The starting design is an 87-residue minibinder that lays its first and third helices against the small subunit of 3-isopropylmalate/(R)-2-methylmalate dehydratase from Burkholderiales. Every statement about binding here is inferred from predicted structures, and nothing has been measured.

Target sequence: MTVQTTLRGRAWKFEQDISSDQLISARHVFEFDPRLLSKHLLHELRPELAQQAKPGDVIVAGAHFAHGSNHSHPFLAMQALGVGLLCRSLSRGPFRLAIFMGVPLLQASDEVIAAIEDGQQLEIDFRQGRVINLSTGASMQAEPLSPFLQEIVQAGGGMGFIESRLINK

Starting binder sequence: DDDDEDEEEANQLFKLFVELVIRFFGDDVDSEELKKILKKMQKKYKKLYKKNKNRKFLRIFPIKAVDELVDEFDDDDDDDDDDDDDR

Co-folded model of the target and the binder:
Amino acid sequence: MTVQTTLRGRAWKFEQDISSDQLISARHVFEFDPRLLSKHLLHELRPELAQQAKPGDVIVAGAHFAHGSNHSHPFLAMQALGVGLLCRSLSRGPFRLAIFMGVPLLQASDEVIAAIEDGQQLEIDFRQGRVINLSTGASMQAEPLSPFLQEIVQAGGGMGFIESRLINK
Amino acid sequence: DDDDEDEEEANQLFKLFVELVIRFFGDDVDSEELKKILKKMQKKYKKLYKKNKNRKFLRIFPIKAVDELVDEFDDDDDDDDDDDDDR
Repeated sequence: MTVQTTLRGRAWKFEQDISSDQLISARHVFEFDPRLLSKHLLHELRPELAQQAKPGDVIVAGAHFAHGSNHSHPFLAMQALGVGLLCRSLSRGPFRLAIFMGVPLLQASDEVIAAIEDGQQLEIDFRQGRVINLSTGASMQAEPLSPFLQEIVQAGGGMGFIESRLINK
Repeated sequence: DDDDEDEEEANQLFKLFVELVIRFFGDDVDSEELKKILKKMQKKYKKLYKKNKNRKFLRIFPIKAVDELVDEFDDDDDDDDDDDDDR
């Protein structure tokens, strides 16, 4: 599975403190099919996202993204939709879950997040950490993932990374 | 028998999964401790598989294992982060 290092799509803008349960309701805790989970992503806050998001779109959010219960489900849903994540912060747990599920991810400053409005077009180079707001012309920088973590995301997540190493051996 | 071939494939993937998890958690947790925890999880999961004959458990285990490891070793938000959010 080849994942592009650059995403180009619509920004879906949210606030800070979006919990794991707000991303995917705990009622779906026994569902592990990413395609089925994707239909429920952010259902309470933005029900149209699951229906309208296209590969290359980016969830843009504030601090403490996916806080609370440790669930892979939101990131499985994001993977199925082909959306990336640009947020002010998330804790180590959600960060690792996002990487393991193959979600392209950057953490950025408040200034970068504030420079993006809902519906604007972005181009994000996750390898270099470059964020371009195509709607405004702004070019901004975020901290890129380490080379190891980038390799995992580009393989489609931890399991994809494992499978790629089997093929290359 | 298809069950035997699937179990052997799952064991090979599990060994690689353990190697990846050790690298992914880095120096945050002792590698022997991670191996012991993952082996206990695998044994428990295999018993549930044999009892229920549900092949779905073999494909779900790596996802559940990562969730549990993150909960065990990365979740230090019991007091500190909650206090910051009390605005």

On the binder's first helix, Leu16, Phe17, Leu20 and Phe24 cover a largely hydrophobic target surface that includes Phe100, Phe148, Ile152 and Ile162. The third helix runs from the target's Phe32 past Ser72 to Arg92 and Arg96, where the binder's acidic residues meet positive charge. Each step makes one or two swaps in the incumbent, the best design so far, and is judged against it.

Step 1 is R23K+D74N, and all told the variant is predicted to bind no differently. On the first helix, Lys23 keeps the arginine's contact with target Phe148 without crowding the like charge of Arg165. On the third, Asn74 trades the aspartate's salt bridge to target Arg96 for a hydrogen bond and leaves Arg92. The effects may be small or may cancel, and the starting design stays.

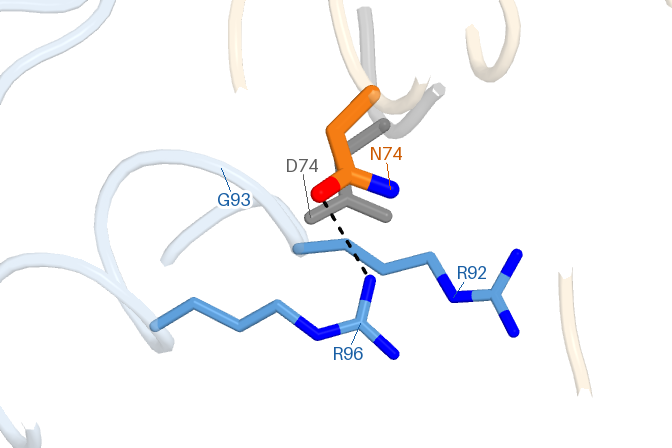
D74N beside target Arg92, Gly93 and Arg96, with the old side chain gray, the new one orange and the target's residues blue. These views use one predicted model apiece and draw its polar contacts as dashes; the discussion ignores those that don't recur across predictions.

The F25I+D75G variant of step 2 is expected to lose affinity. Binder Phe25 lies against target Arg96, while Asp75 only grazes Asn70. Isoleucine removes a flat ring suited to arginine, and glycine tends to loosen a helix. Either could be responsible, since the variant cannot be placed reliably on the target.

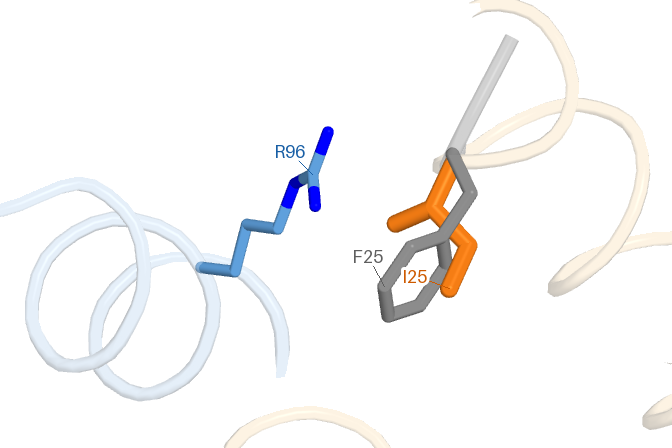
F25I next to target Arg96.

What is modeled in step 3 is R23L, and it appears to impair binding severely. No dependable complex emerges, although leucine might seem a natural partner for target Phe148 and removes the charge near Arg165. Lysine was tolerated here, so the position may need a longer side chain with a polar end.

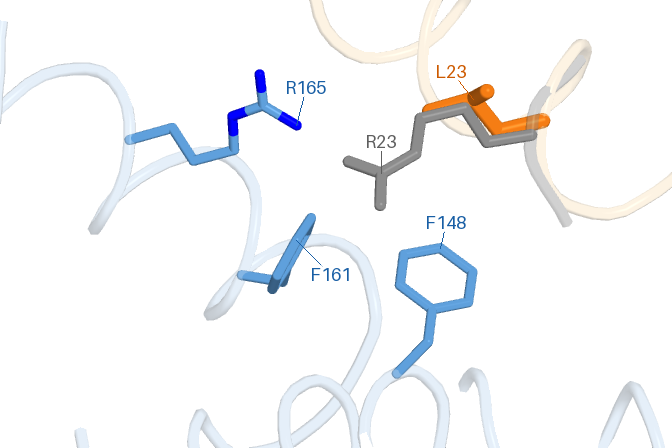
R23L with target Phe148, Phe161 and Arg165.

Step 4 brings V70H+D74W, and the variant is predicted to bind far more weakly. Binder Val70 fits against target Asn70, Gly93 and Leu97, and Asp74 sits a helical turn away. Enlarging both may overfill this stretch, but without a trustworthy model of the complex neither swap can be singled out.

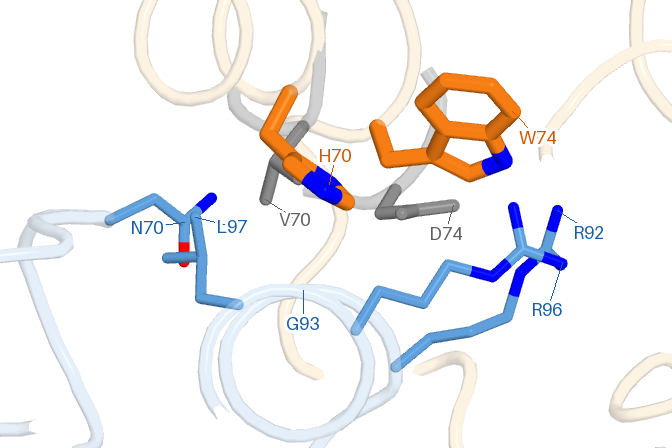
V70H+D74W among target Asn70, Arg92, Gly93, Arg96 and Leu97.

The V66M variant of step 5 is expected to gain a great deal of affinity. On the third helix, valine and methionine both touch target Phe100, so the gain comes without a new partner. Methionine's longer, flexible side chain probably fits the ring more closely, and it also suits a helix better than valine does. This becomes the incumbent.

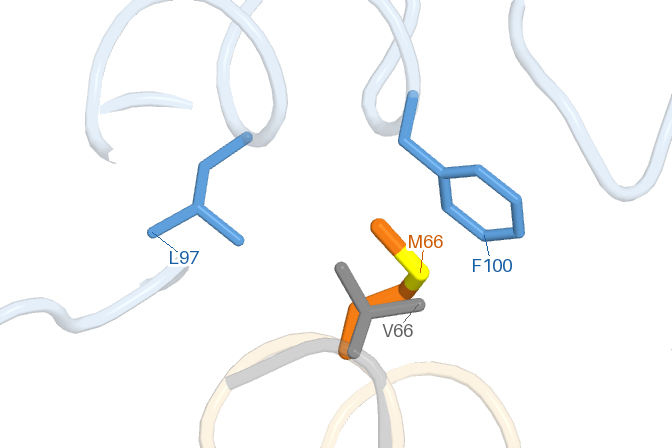
V66M beside target Leu97 and Phe100.

Step 6 models F25Q, which appears to impair binding severely. Glutamine replaces the ring that lies on target Arg96, and the binder no longer finds a convincing position. This swap stands alone, so it implicates position 25 directly. The ring may matter for its contact with arginine, for the binder's own fold, or both.

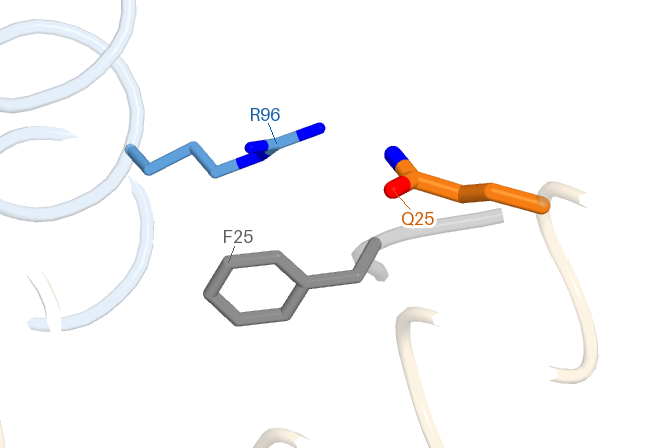
F25Q near target Arg96, with the variant laid onto the earlier design's pose.

In step 7, the R23Y+F24L variant is predicted to bind more weakly. Tyr23 still touches target Phe148. Leu24 makes a backbone hydrogen bond to Arg96 but gives up the phenylalanine's packing against Arg96, Ile99, Phe100, Leu149 and Ile152. Binder Leu20 picks up Ile152, while Asp74 exchanges its salt bridge to Arg96 for a hydrogen bond to Asn70. The vacated pocket is the likeliest cause, though the swaps are not separated.

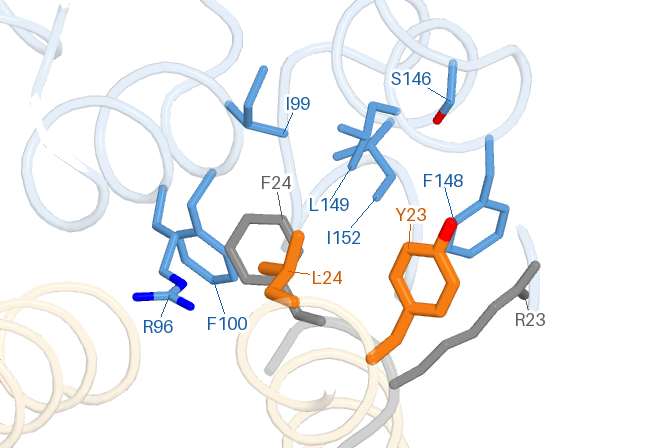
R23Y+F24L with target Arg96, Ile99, Phe100, Phe148, Leu149 and Ile152.

Step 8 tries F24S+D28A, which is expected to lose much of the incumbent's affinity. Serine is too small and polar to fill the pocket of Phe24, and alanine cannot make the salt bridges that Asp28, in the following loop, forms with target Arg92 and Arg96. Both losses plausibly contribute, and no reliable bound arrangement is found.

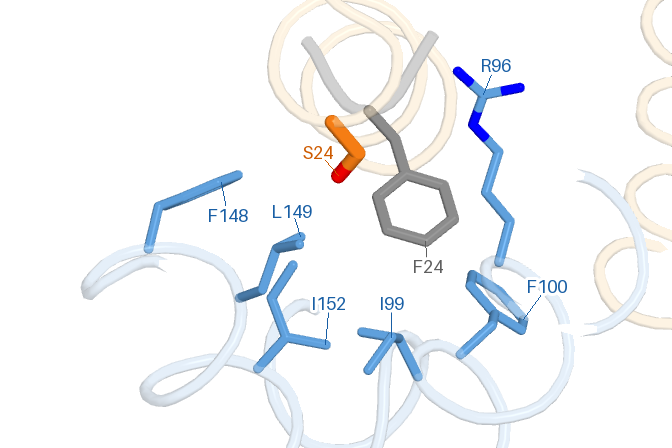
F24S facing target Arg96, Ile99, Phe100, Phe148, Leu149 and Ile152.

Modeled in step 9 is E5D+F25S, and it appears to impair binding badly, leaving the binder's placement uncertain. Glu5, early in the first helix, has no lasting contact with the target, and aspartate keeps its charge. Given the result for F25Q, suspicion falls mainly on removing the ring beside target Arg96.

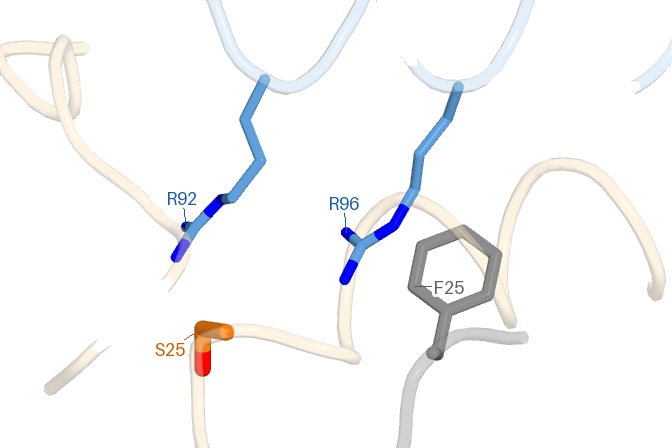
F25S near target Arg92 and Arg96, with the variant laid onto the earlier design's pose.

All told, the E5Y variant of step 10 is predicted to bind about as well as the incumbent. Tyrosine forms a hydrogen bond to target Glu163, where the glutamate made no steady contact. A bond at the rim competes with water, which may be why it adds so little. The swap is not kept.

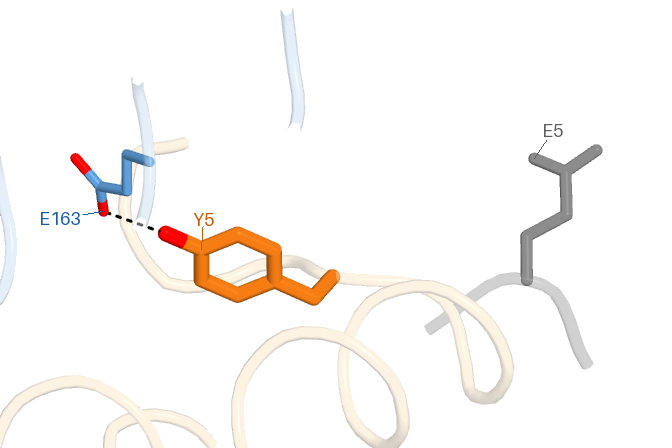
E5Y beside target Glu163, with the old binder laid onto the new pose.

Step 11 is D28E+K64A, which is expected to lose affinity. Glu28 preserves the salt bridges to target Arg92 and Arg96, whereas Ala64 on the third helix no longer reaches target Phe32. Lysine's long hydrocarbon stem can pack against a ring, so its removal is the more visible loss, though the longer acid may also carry a cost.

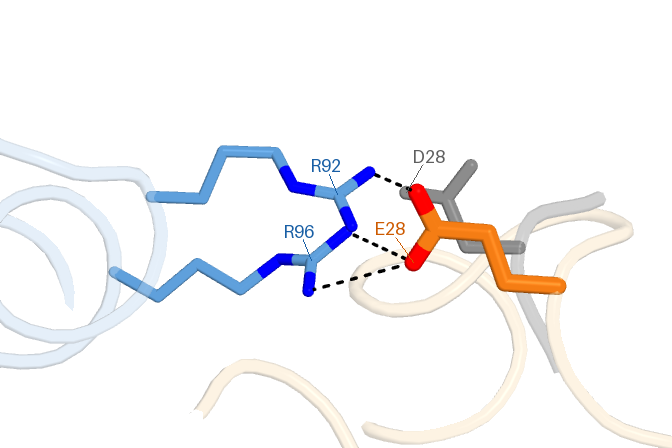
D28E with target Arg92 and Arg96.

Step 12 models D74F+D75Y, and the pair appears to enhance binding. Phe74 gives up the aspartate's salt bridges but still rests on target Arg92, Gly93 and Arg96, where a flat ring can cover the glycine and lie along the arginines. Tyr75 loses a hydrogen bond to target Asn70 and finds no steady replacement. Elsewhere, binder Leu20 gains Ile152, the Phe24 backbone bonds to Arg96, and Arg59 pairs with Glu163. The benefit may come from the ring or from this wider settling, and both swaps enter the incumbent.

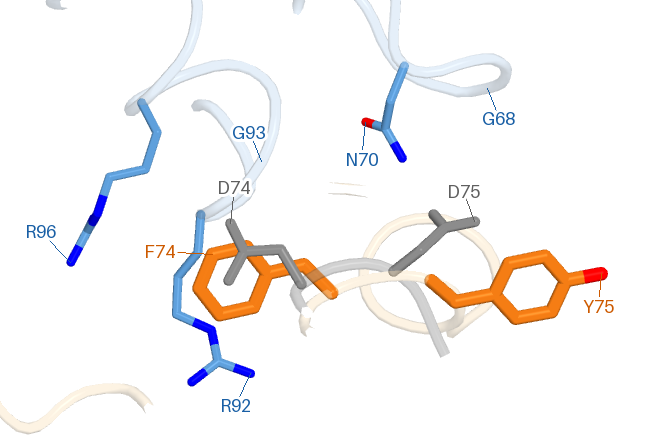
D74F+D75Y near target Gly68, Asn70, Arg92, Gly93 and Arg96.

In step 13, the D82A variant is predicted to bind no differently. Asp82, in the acidic end of the third helix, only brushes target His64, and alanine makes no regular contact. So faint a touch seems dispensable, and the incumbent stands.

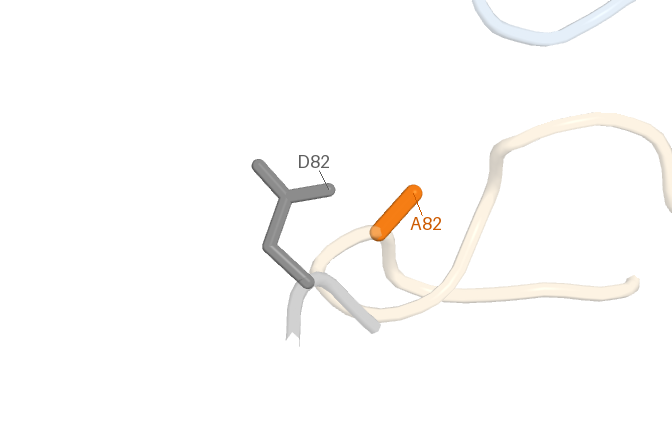
D82A, with the old binder laid onto the new pose and no target residue close enough to draw.

The F17Y+R87Q variant of step 14 is expected to gain affinity. Tyr17 keeps the phenylalanine's contacts with target Phe100 and Ile162 while adding a hydroxyl, and binder Leu20 slips off Phe100. Neither arginine nor glutamine at the binder's C-terminus holds on to the target. The contacts do not explain the gain, and both swaps are carried forward.

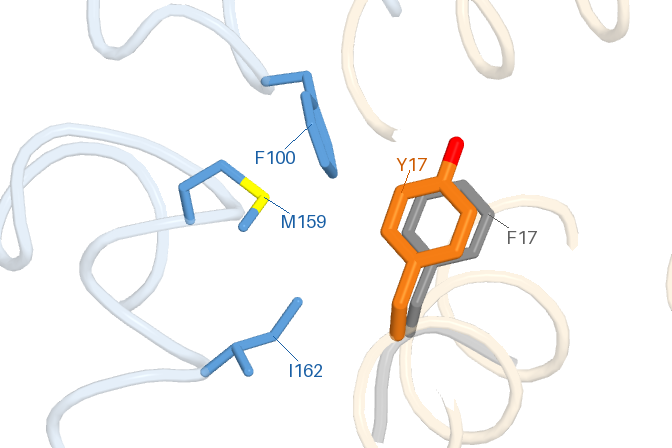
F17Y with target Phe100, Met159 and Ile162.

What is modeled in step 15 is R55M+D79G, and it appears to impair binding. Neither third-helix position has a steady target partner before or after. Yet binder Leu13 loses target Leu166, and the Phe25 backbone loses its hydrogen bond to Arg96. The effect is presumably indirect, perhaps through a less stable helix, and the pair is dropped.

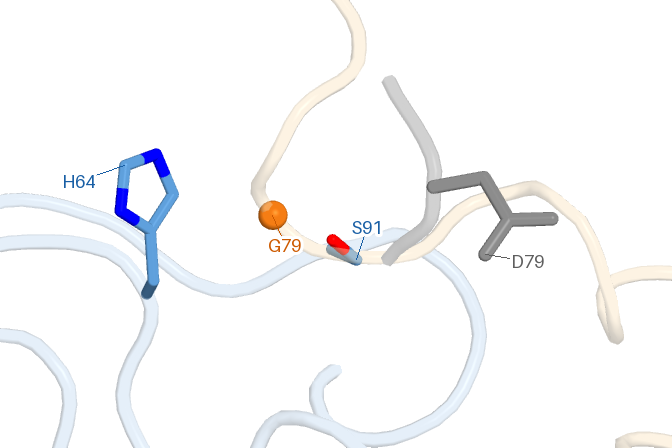
D79G near target His64 and Ser91, with the old binder laid onto the new pose.

Step 16 is E8K, and all told the variant is predicted to bind more weakly. Neither side chain at this first-helix position engages the target, but binder Leu16 leaves Arg165 and the Phe25 backbone again releases Arg96. Reversing the charge may shift the helix or weaken attraction to the target's arginines, though the contacts cannot establish this.

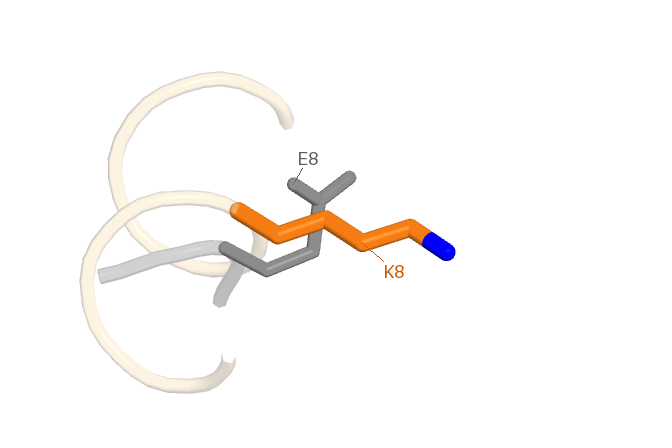
E8K, with no target residue close enough to draw.

The best design is the incumbent from step 14, carrying F17Y+V66M+D74F+D75Y+R87Q. It is predicted to bind far better than the start, and its interface is modeled with confidence.

Final binder sequence: DDDDEDEEEANQLFKLYVELVIRFFGDDVDSEELKKILKKMQKKYKKLYKKNKNRKFLRIFPIKAMDELVDEFFYDDDDDDDDDDDQ

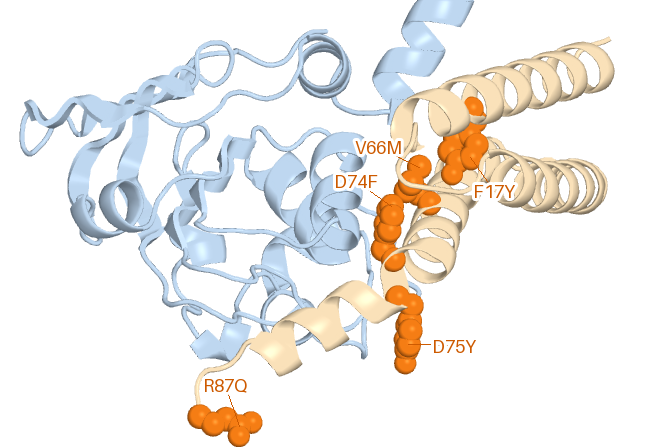
The whole final complex, with the target pale blue, the binder pale orange and the side chains that differ from the start as orange spheres.

The predictions favor a binder that surrounds target Phe100 with large, mostly nonpolar side chains. Methionine at binder position 66 gives the clearest single gain, Phe24 fills the pocket by Ile99, Leu149 and Ile152, and position 17 accommodates either phenylalanine or tyrosine. Leu16, Leu20 and Ile63 extend the hydrophobic surface, and Asp67 hydrogen-bonds to target Ser72, though these were never varied.

Around target Arg92 and Arg96, the models favor rings as well as acids: phenylalanine at binder position 25, an acid at 28, and phenylalanine at 74, which was tested only together with Tyr75. Position 23 appears to suit arginine or lysine. With less certainty, because they changed only in paired swaps, the compact Val70 and the long Lys64 look worth keeping.

The predictions argue against shrinking Phe24 or Phe25, placing leucine at 23, enlarging 70 and 74 together to histidine and tryptophan, and reversing the charge at 8. Both variants that put glycine in the third helix also fare worse, although each carries another swap. An added hydrogen bond at the rim need not help, and a residue that never touches the target can still change predicted binding.